# Designing a minibinder against a Sphingomonas lysozyme inhibitor

The target is the membrane-bound lysozyme inhibitor of c-type lysozyme from Sphingomonas, possibly a single domain of it. The site spans several strands and neighboring loops, which face helices 2 and 3 of a 91-residue minibinder.

Target sequence: MPYLPLALIVLTAPVPAQSGATIPAKFRGEWARTLADCRARGGENSAGFTVAADMVVYYEDSDVMQQVRLTDPNTLTYKSKFVSADGEEPSEGTLRLSADGKRMLGSTREEDLIRCPG

Starting binder: SEIEKLIEELEELAEEMRKLAEKKNITEEDKKEAKKILKEFYGLKNDFMKAVREELEKGDEEEEEELEAQTDYMFSLLYQMILLYLQISDQ

The two are predicted to dock like this:
């Protein structure tokens, strides 16, 4: 009547903490240039996007994650399939958070996005 | 509610796309229909996100958990829609 030793079970645990295609929760949410854009959903010309568990979602298209890698606690790189009404193509990108997680950092400060309330 | 109504419309579009993807012979007209359905889904997704924001501004903590679950569900439908769309487009 030995108990289940943990060492004997470890070999069948298949699932890592996350697959390589899942975006960590701290990156998820709606991101926009201004609060006004949050209220209006930015429309067609917004630079904003929504980050979900397996996608970065734009106005009428999406990056569907195929590989996600954390390069540090606030930065990830991804490989994706970019899908629109015109078809699909391979794509890649980077998501960078400010230290407090409230901004998605752009190439310049003017391109930074805020996390929409909520 | 408006959010529940939008969820029902999103589910109807997902069902339409699924029926399209199950056809034995996908025509060029079917591919055009799939594009239309996907664009309609994005439109309703945009309406959904606006409705969710308006509710979140009311500040009810219990509502926030339900709204988050509904939002996760909506994006799961979008993911499914995209996979079906790609399947149709590859025919």
């Amino acid at each position: 009547m030995p108990y289940l030793p943990l060492a004997l079970i470890v070999l069948t645990a298949p699932v890592p903490a996350q697959s390589g295609a899942t975006i960590p929760a701290k990156f998820r949410g709606e991101w926009a240039r201004t609060l006004a854009d949050c209220r209006a959903r930015g429309g067609e010309n917004s630079a904003g996007f929504t980050v979900a568990a397996d996608m970065v979602v734009y106005y009428e298209d999406s990056d569907v994650m195929q590989q996600v890698r954390l390069t540090d606690p606030n930065t990830l790189t991804y490989k994706s399939k970019f899908v629109s009404a015109d078809g699909e193509e391979p794509s890649e990108g980077t998501l960078r958070l400010s230290a407090d997680g409230k901004r998605m950092l752009g190439s310049t400060r003017e391109e930074d996005l805020i996390r929409c309330p909520g | 509610s408006e959010i529940e109504k939008l969820i029902e419309e999103l589910e109807e579009l997902a069902e339409e796309m699924r029926k399209l993807a199950e056809k034995k012979n996908i025509t060029e007209e079917d591919k055009k229909e799939a594009k239309k359905i996907l664009k309609e889904f994005y439109g309703l997704k945009n309406d959904f996100m606006k409705a969710v924001r308006e509710e979140l501004e009311k500040g009810d903590e219990e509502e926030e958990e339900e709204l988050e679950a509904q939002t996760d569900y909506m994006f799961s439908l979008l993911y499914q829609m995209i996979l079906l769309y790609l399947q149709i487009s590859d025919q």

Every structure and binding outcome here is a prediction from a modeled interface, not a measurement. Each step builds on the best design so far, and residues belong to the binder unless marked as the target's.

## 1. K35W/Y42R

Problem: K35 grazes target A85, while Y42 lies against target E60 and D61 and hydrogen-bonds to target S62. What do tryptophan and arginine do here?

Solution: Predicted affinity is much lower. W35 rests on target A85, but R42 keeps only target E60. The binder shifts and R53 loses its salt bridge to target E30, so the cost may lie partly in that movement.

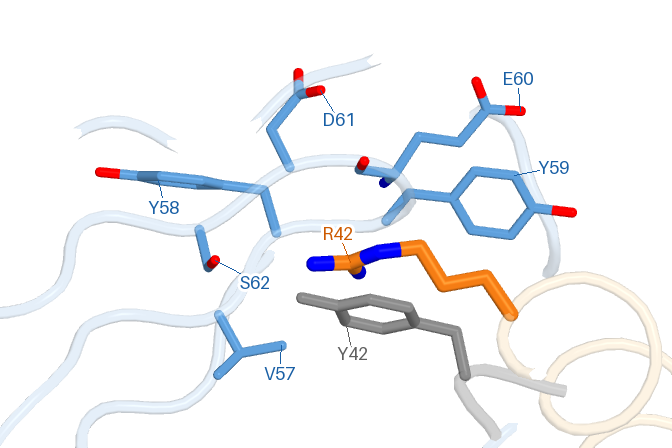
Y42R near target E60, D61 and S62, with the old side chain gray, the new one orange and target residues blue. The close-ups each come from a single predicted structure, whose polar contacts are dashed; the text follows the consensus of the predictions, so the two can differ.

## 2. E68D/T71S/Y85R

Problem: E68 and T71 have no steady partners, while Y85 touches target V83 and bonds to the backbone of target S84 and A85. Are two shorter side chains and a new positive charge useful?

Solution: The calculation favors them, and all three carry forward. In a different pose, D68 forms a salt bridge with target R39, and R85 with target E88. These complementary charges probably help, though no substitution is tested alone.

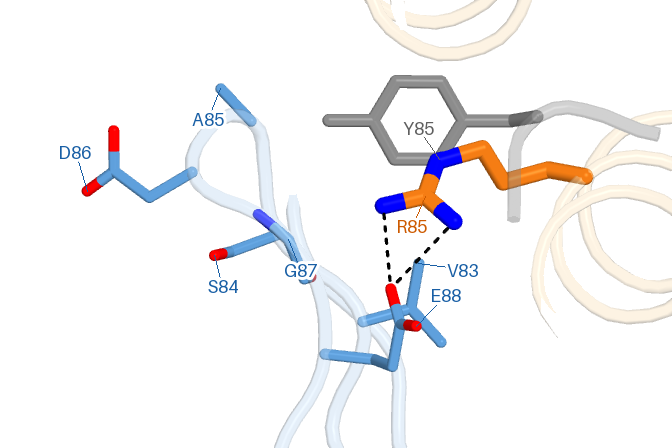
Y85R beside target V83, G87 and E88.

## 3. M49D/D68G/I82Q

Problem: M49 rests on target R39 and A40, D68 pairs with target R39, and I82 lies against target M55 and S62. How do two polar residues and a glycine fare?

Solution: They are computed to be very unfavorable. Q82 hydrogen-bonds to target S62, but D49 and G68 lose contact as the pose shifts. Releasing the target loop at two points is a plausible cause.

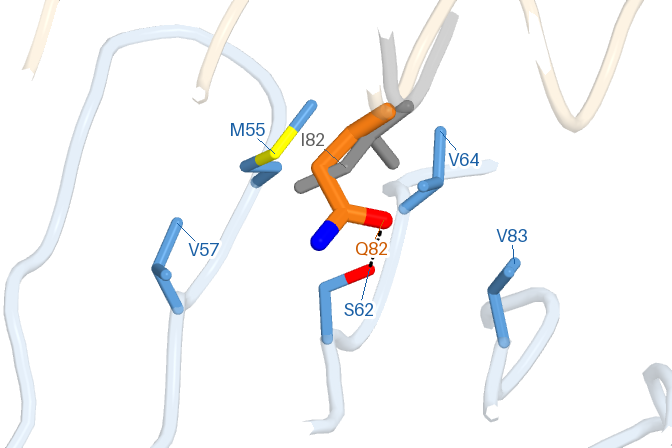
I82Q near target M55 and S62.

## 4. L38Q/I82R/R85M

Problem: L38 brushes target V83, I82 meets target M55 and S62, and R85 pairs with target E88. Can the positive charge move one helical turn?

Solution: The set is strongly disfavored by the calculation. No reliable pose emerges, so contacts cannot explain it, although burying arginine against target M55 could be costly.

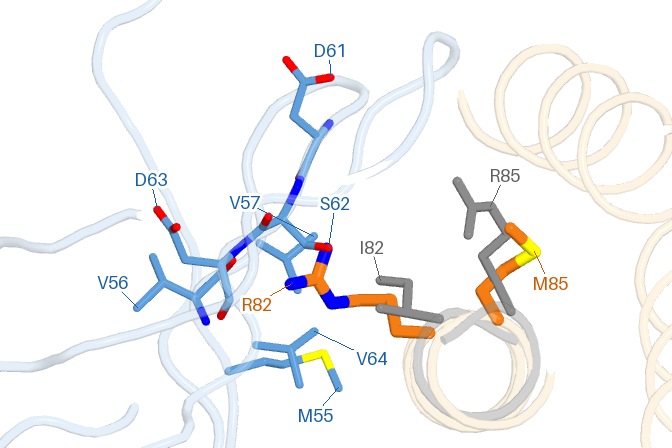
I82R/R85M laid onto the earlier pose, near target M55, S62 and V64.

## 5. Y42Q/L56Y

Problem: Y42 contacts target Y59 and E60, and L56 leans on target R39. Does it matter which position holds an aromatic ring?

Solution: The pair is predicted to be tolerated, without gain, and is not kept. Q42 still touches target E60 and Y56 target R39, suggesting some latitude at both positions.

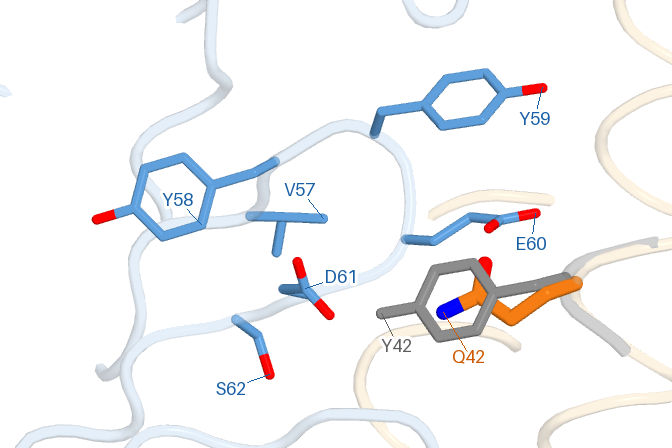
Y42Q beside target Y59 and E60.

## 6. K45I/L83N

Problem: K45 hydrogen-bonds to the backbone of target Y59, and L83 sits against target M55. What if the first turns hydrophobic and the second polar?

Solution: Predicted affinity is far lower. Neither new residue holds a steady contact, and the pose shifts. Isoleucine cannot supply lysine's hydrogen bond, and asparagine may offer target M55 too little nonpolar surface.

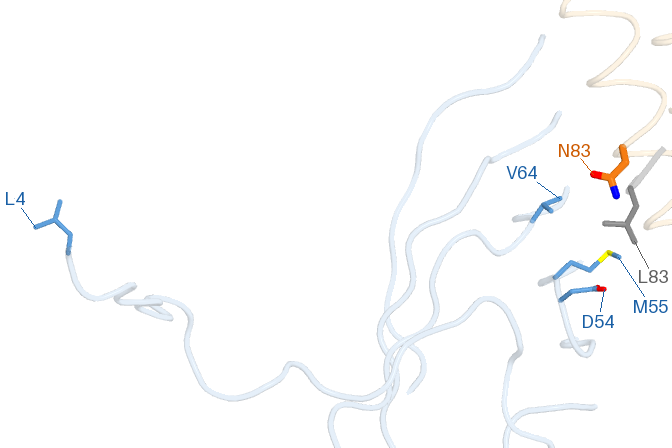
L83N near target D54 and M55.

## 7. E64Q/L86K/S89R

Problem: E64 pairs with target R39, L86 nestles among target V64, K81, V83 and E88, and S89 skims target E88. Is more positive charge welcome?

Solution: The change is predicted to be highly damaging. K86 and R89 both form salt bridges with target E88, but K86 loses the valines and sits near the positive target K81, while Q64 disengages. The new bridges apparently cannot repay these losses.

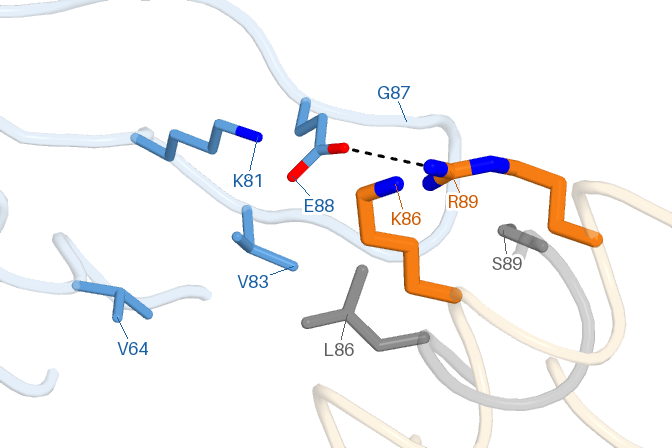
L86K/S89R near target V64, K81, V83 and E88.

## 8. L38Y/D68G/R85D

Problem: L38 hardly reaches target V83, while D68 and R85 pair with target R39 and E88. What follows from adding a ring, removing one charge and reversing another?

Solution: The calculation disfavors this heavily. The binder docks differently, with Y38 against target Y59 and E60, G68 out of contact, and D85 near the negative target E60. Losing both salt bridges probably undermines the earlier pose.

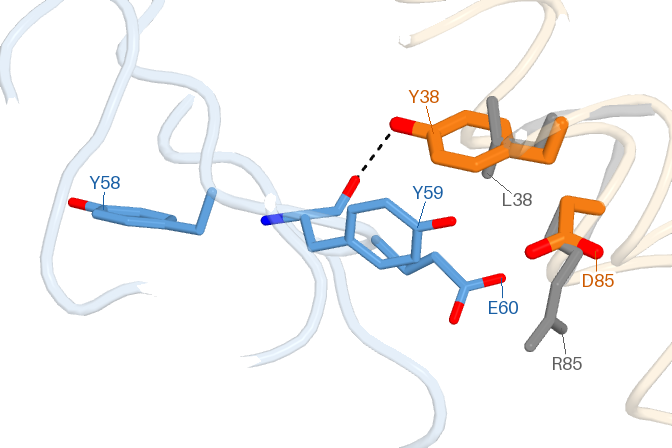
R85D/L38Y near target Y59 and E60, with the old binder laid onto the new pose.

## 9. R53Y/L86D/S89W

Problem: R53 bonds to the backbone of target A40, L86 touches target V64, K81, V83 and E88, and S89 just reaches target E88. Does an acid at 86, with two new aromatics, suit the site?

Solution: Predicted affinity is lower. Y53 lies along target C38, R39 and R41, while W89 finds no partner. D86 pairs with target K81 but approaches the negative target E88. Either charge at 86 thus meets a like charge and gives up the valines, a likely penalty.

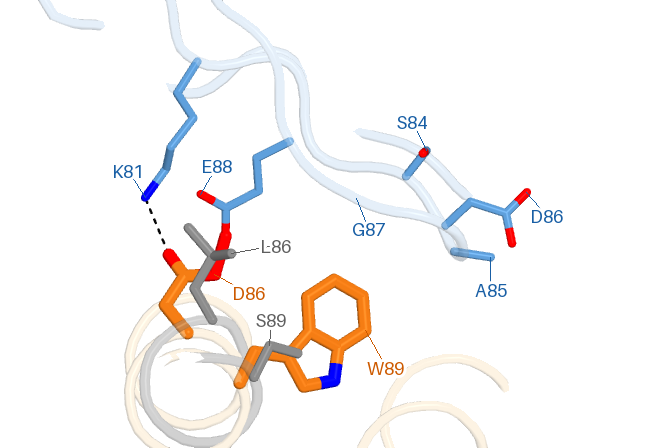
L86D/S89W near target K81 and E88, with the old binder laid onto the new pose.

## 10. N46K/L83R

Problem: N46 hydrogen-bonds to target Y59 and E60, and L83 touches target M55. How do two long, basic side chains compare?

Solution: They are predicted to be advantageous, and both are kept. K46 only grazes target Y59, whereas R83 retains target M55 and adds a salt bridge to target D54. Arginine's nonpolar stem and charged tip make it the likelier contributor, though its effect is not isolated.

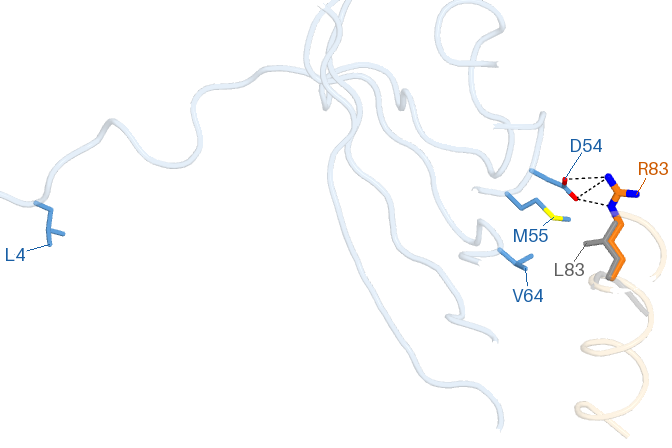
L83R beside target D54 and M55.

## 11. L56Y/I82H/S89R

Problem: L56 contacts target R39, I82 meets target M55 and S62, and S89 now hydrogen-bonds to target E88. Is there room for larger residues?

Solution: The combination is computed to be strongly unfavorable and yields no trustworthy pose to inspect. Since L56Y is tolerated in step 5, suspicion falls on H82 or R89.

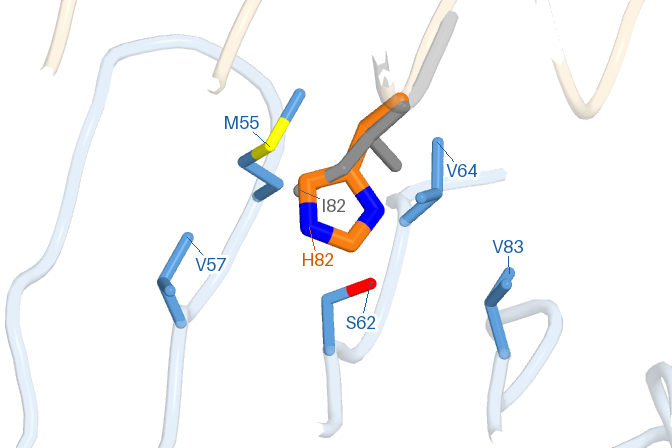
I82H laid onto the earlier pose, near target M55 and S62.

## 12. L44V/F75M/Y79M

Problem: L44 has no steady target contact, F75 brushes target T50, and Y79 covers target A52, M55 and V57. What happens when methionines replace the rings?

Solution: Predicted affinity is higher, and all three substitutions join the best design so far. M75 settles on target T50 and V57, and M79 adds target T50 to the tyrosine's partners. Flexible chains may fit these strands more closely, though V44 could help without touching the target.

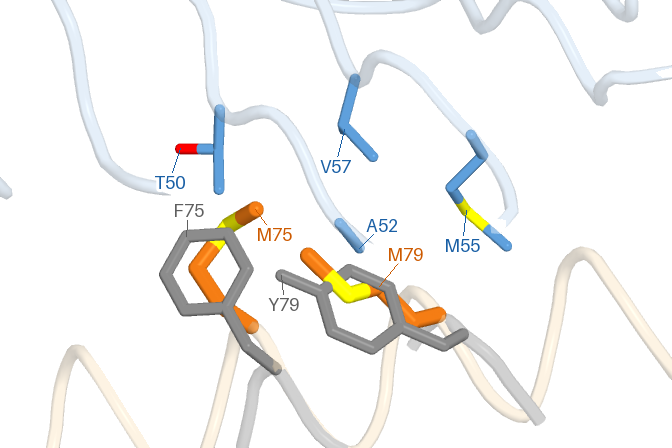
Y79M/F75M over target T50, A52, M55 and V57.

## 13. Y42R/L56K/E64M

Problem: Y42 touches target E60, while L56 and E64 now engage target R41, the latter through a salt bridge. What does redistributing charge do?

Solution: Predicted affinity is about the same, so nothing is adopted. R42 hydrogen-bonds to the target backbone from Y58 to D61, and K56 to that of target R39 and A40, but M64 loses contact. Gains and losses seem to cancel.

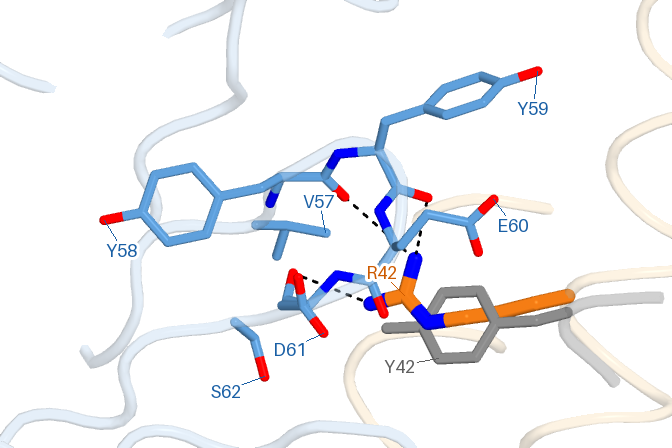
Y42R alongside target Y58, Y59, E60 and D61.

## 14. K46M/R85N

Problem: K46 now rests on target Y59 and pairs with target E60, while R85 pairs with target E88. Are these charges needed?

Solution: Removing them is computed to be roughly neutral, and the best design so far stands. M46 lies against target Y59 and E60, N85 hydrogen-bonds to target E88, and K35 takes up a salt bridge with that glutamate, perhaps compensating.

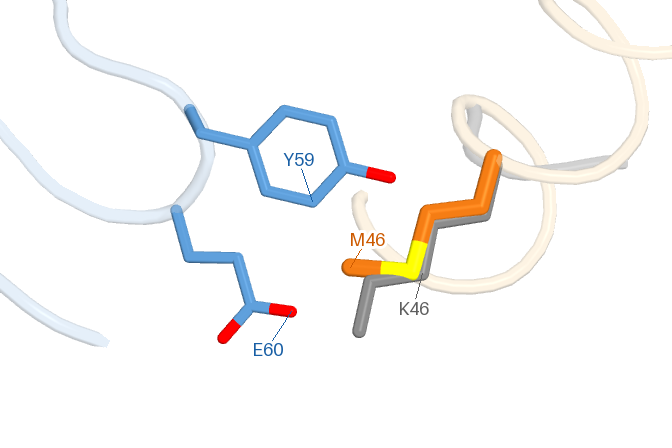
K46M beside target Y59 and E60.

## 15. K46F/M79P/R85F

Problem: K46 and R85 pair with target E60 and E88, and M79 spans target T50, A52, M55 and V57. Can two phenylalanines and a proline stand in?

Solution: The calculation finds them very unfavorable. Both rings make contact, but F85 loses target E88 and P79 retains only target M55. Proline probably leaves the strands less covered and strains helix 3.

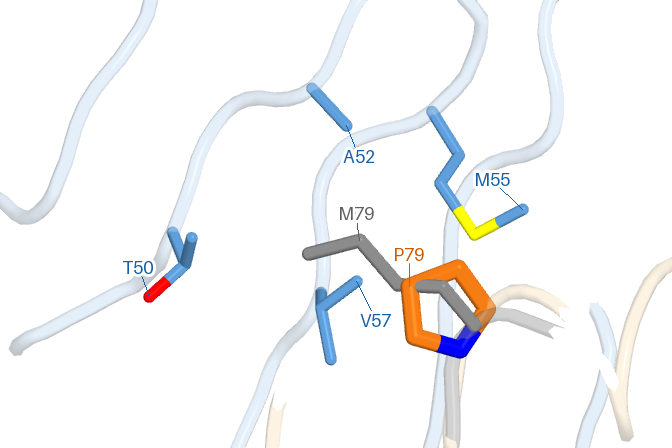
M79P near target T50, A52, M55 and V57.

## 16. I82P/R85P/L86I

Problem: I82 touches target M55, R85 pairs with target E88, and L86's partners include target V64 and V83. How does this stretch take two prolines and a leucine isomer?

Solution: The set is predicted to be severely damaging, and no dependable pose remains. Proline lacks the backbone hydrogen that a helix relies on, so helix 3 likely distorts, masking any effect of L86I.

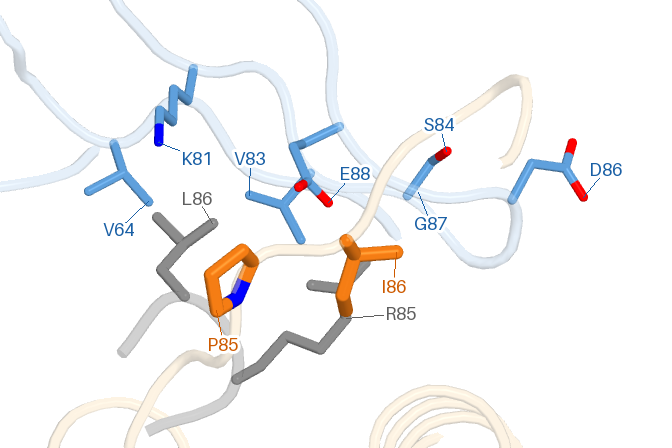
L86I/R85P laid onto the earlier pose, near target V64, V83 and E88.

## What this target wants

The best design comes from step 12 and carries L44V/N46K/E68D/T71S/F75M/Y79M/L83R/Y85R. Its predicted affinity is far higher than that of the start, and its interface is modeled with confidence.

Final binder: SEIEKLIEELEELAEEMRKLAEKKNITEEDKKEAKKILKEFYGVKKDFMKAVREELEKGDEEEEEELDAQSDYMMSLLMQMIRLRLQISDQ

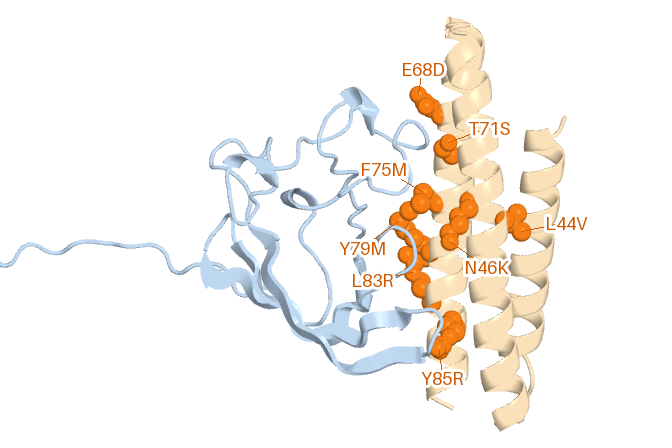
The final complex, with the target pale blue, the binder pale orange and side chains that differ from the start as orange spheres.

The predictions favor an unbroken helix 3 that lays hydrophobic side chains across the strands: flexible M75 and M79 over target T50 and V57, I82 on target M55, and L86 against target V64 and V83.

Around that center they favor complementary polar groups: R83 for target D54, a basic or hydrogen-bonding residue at 85 for target E88, and acids at 64, 68 and 72 for target R39 and R41. Helix 2 holds the same target loop through M49 and R53, while positions 42, 46, 56 and 64 accept some variety.

Because the substitutions come in groups, any single liability is an inference. Still, the predictions argue against prolines in helix 3, polar residues at 82, a short polar residue at 83, an acid at 85 and either charge at 86.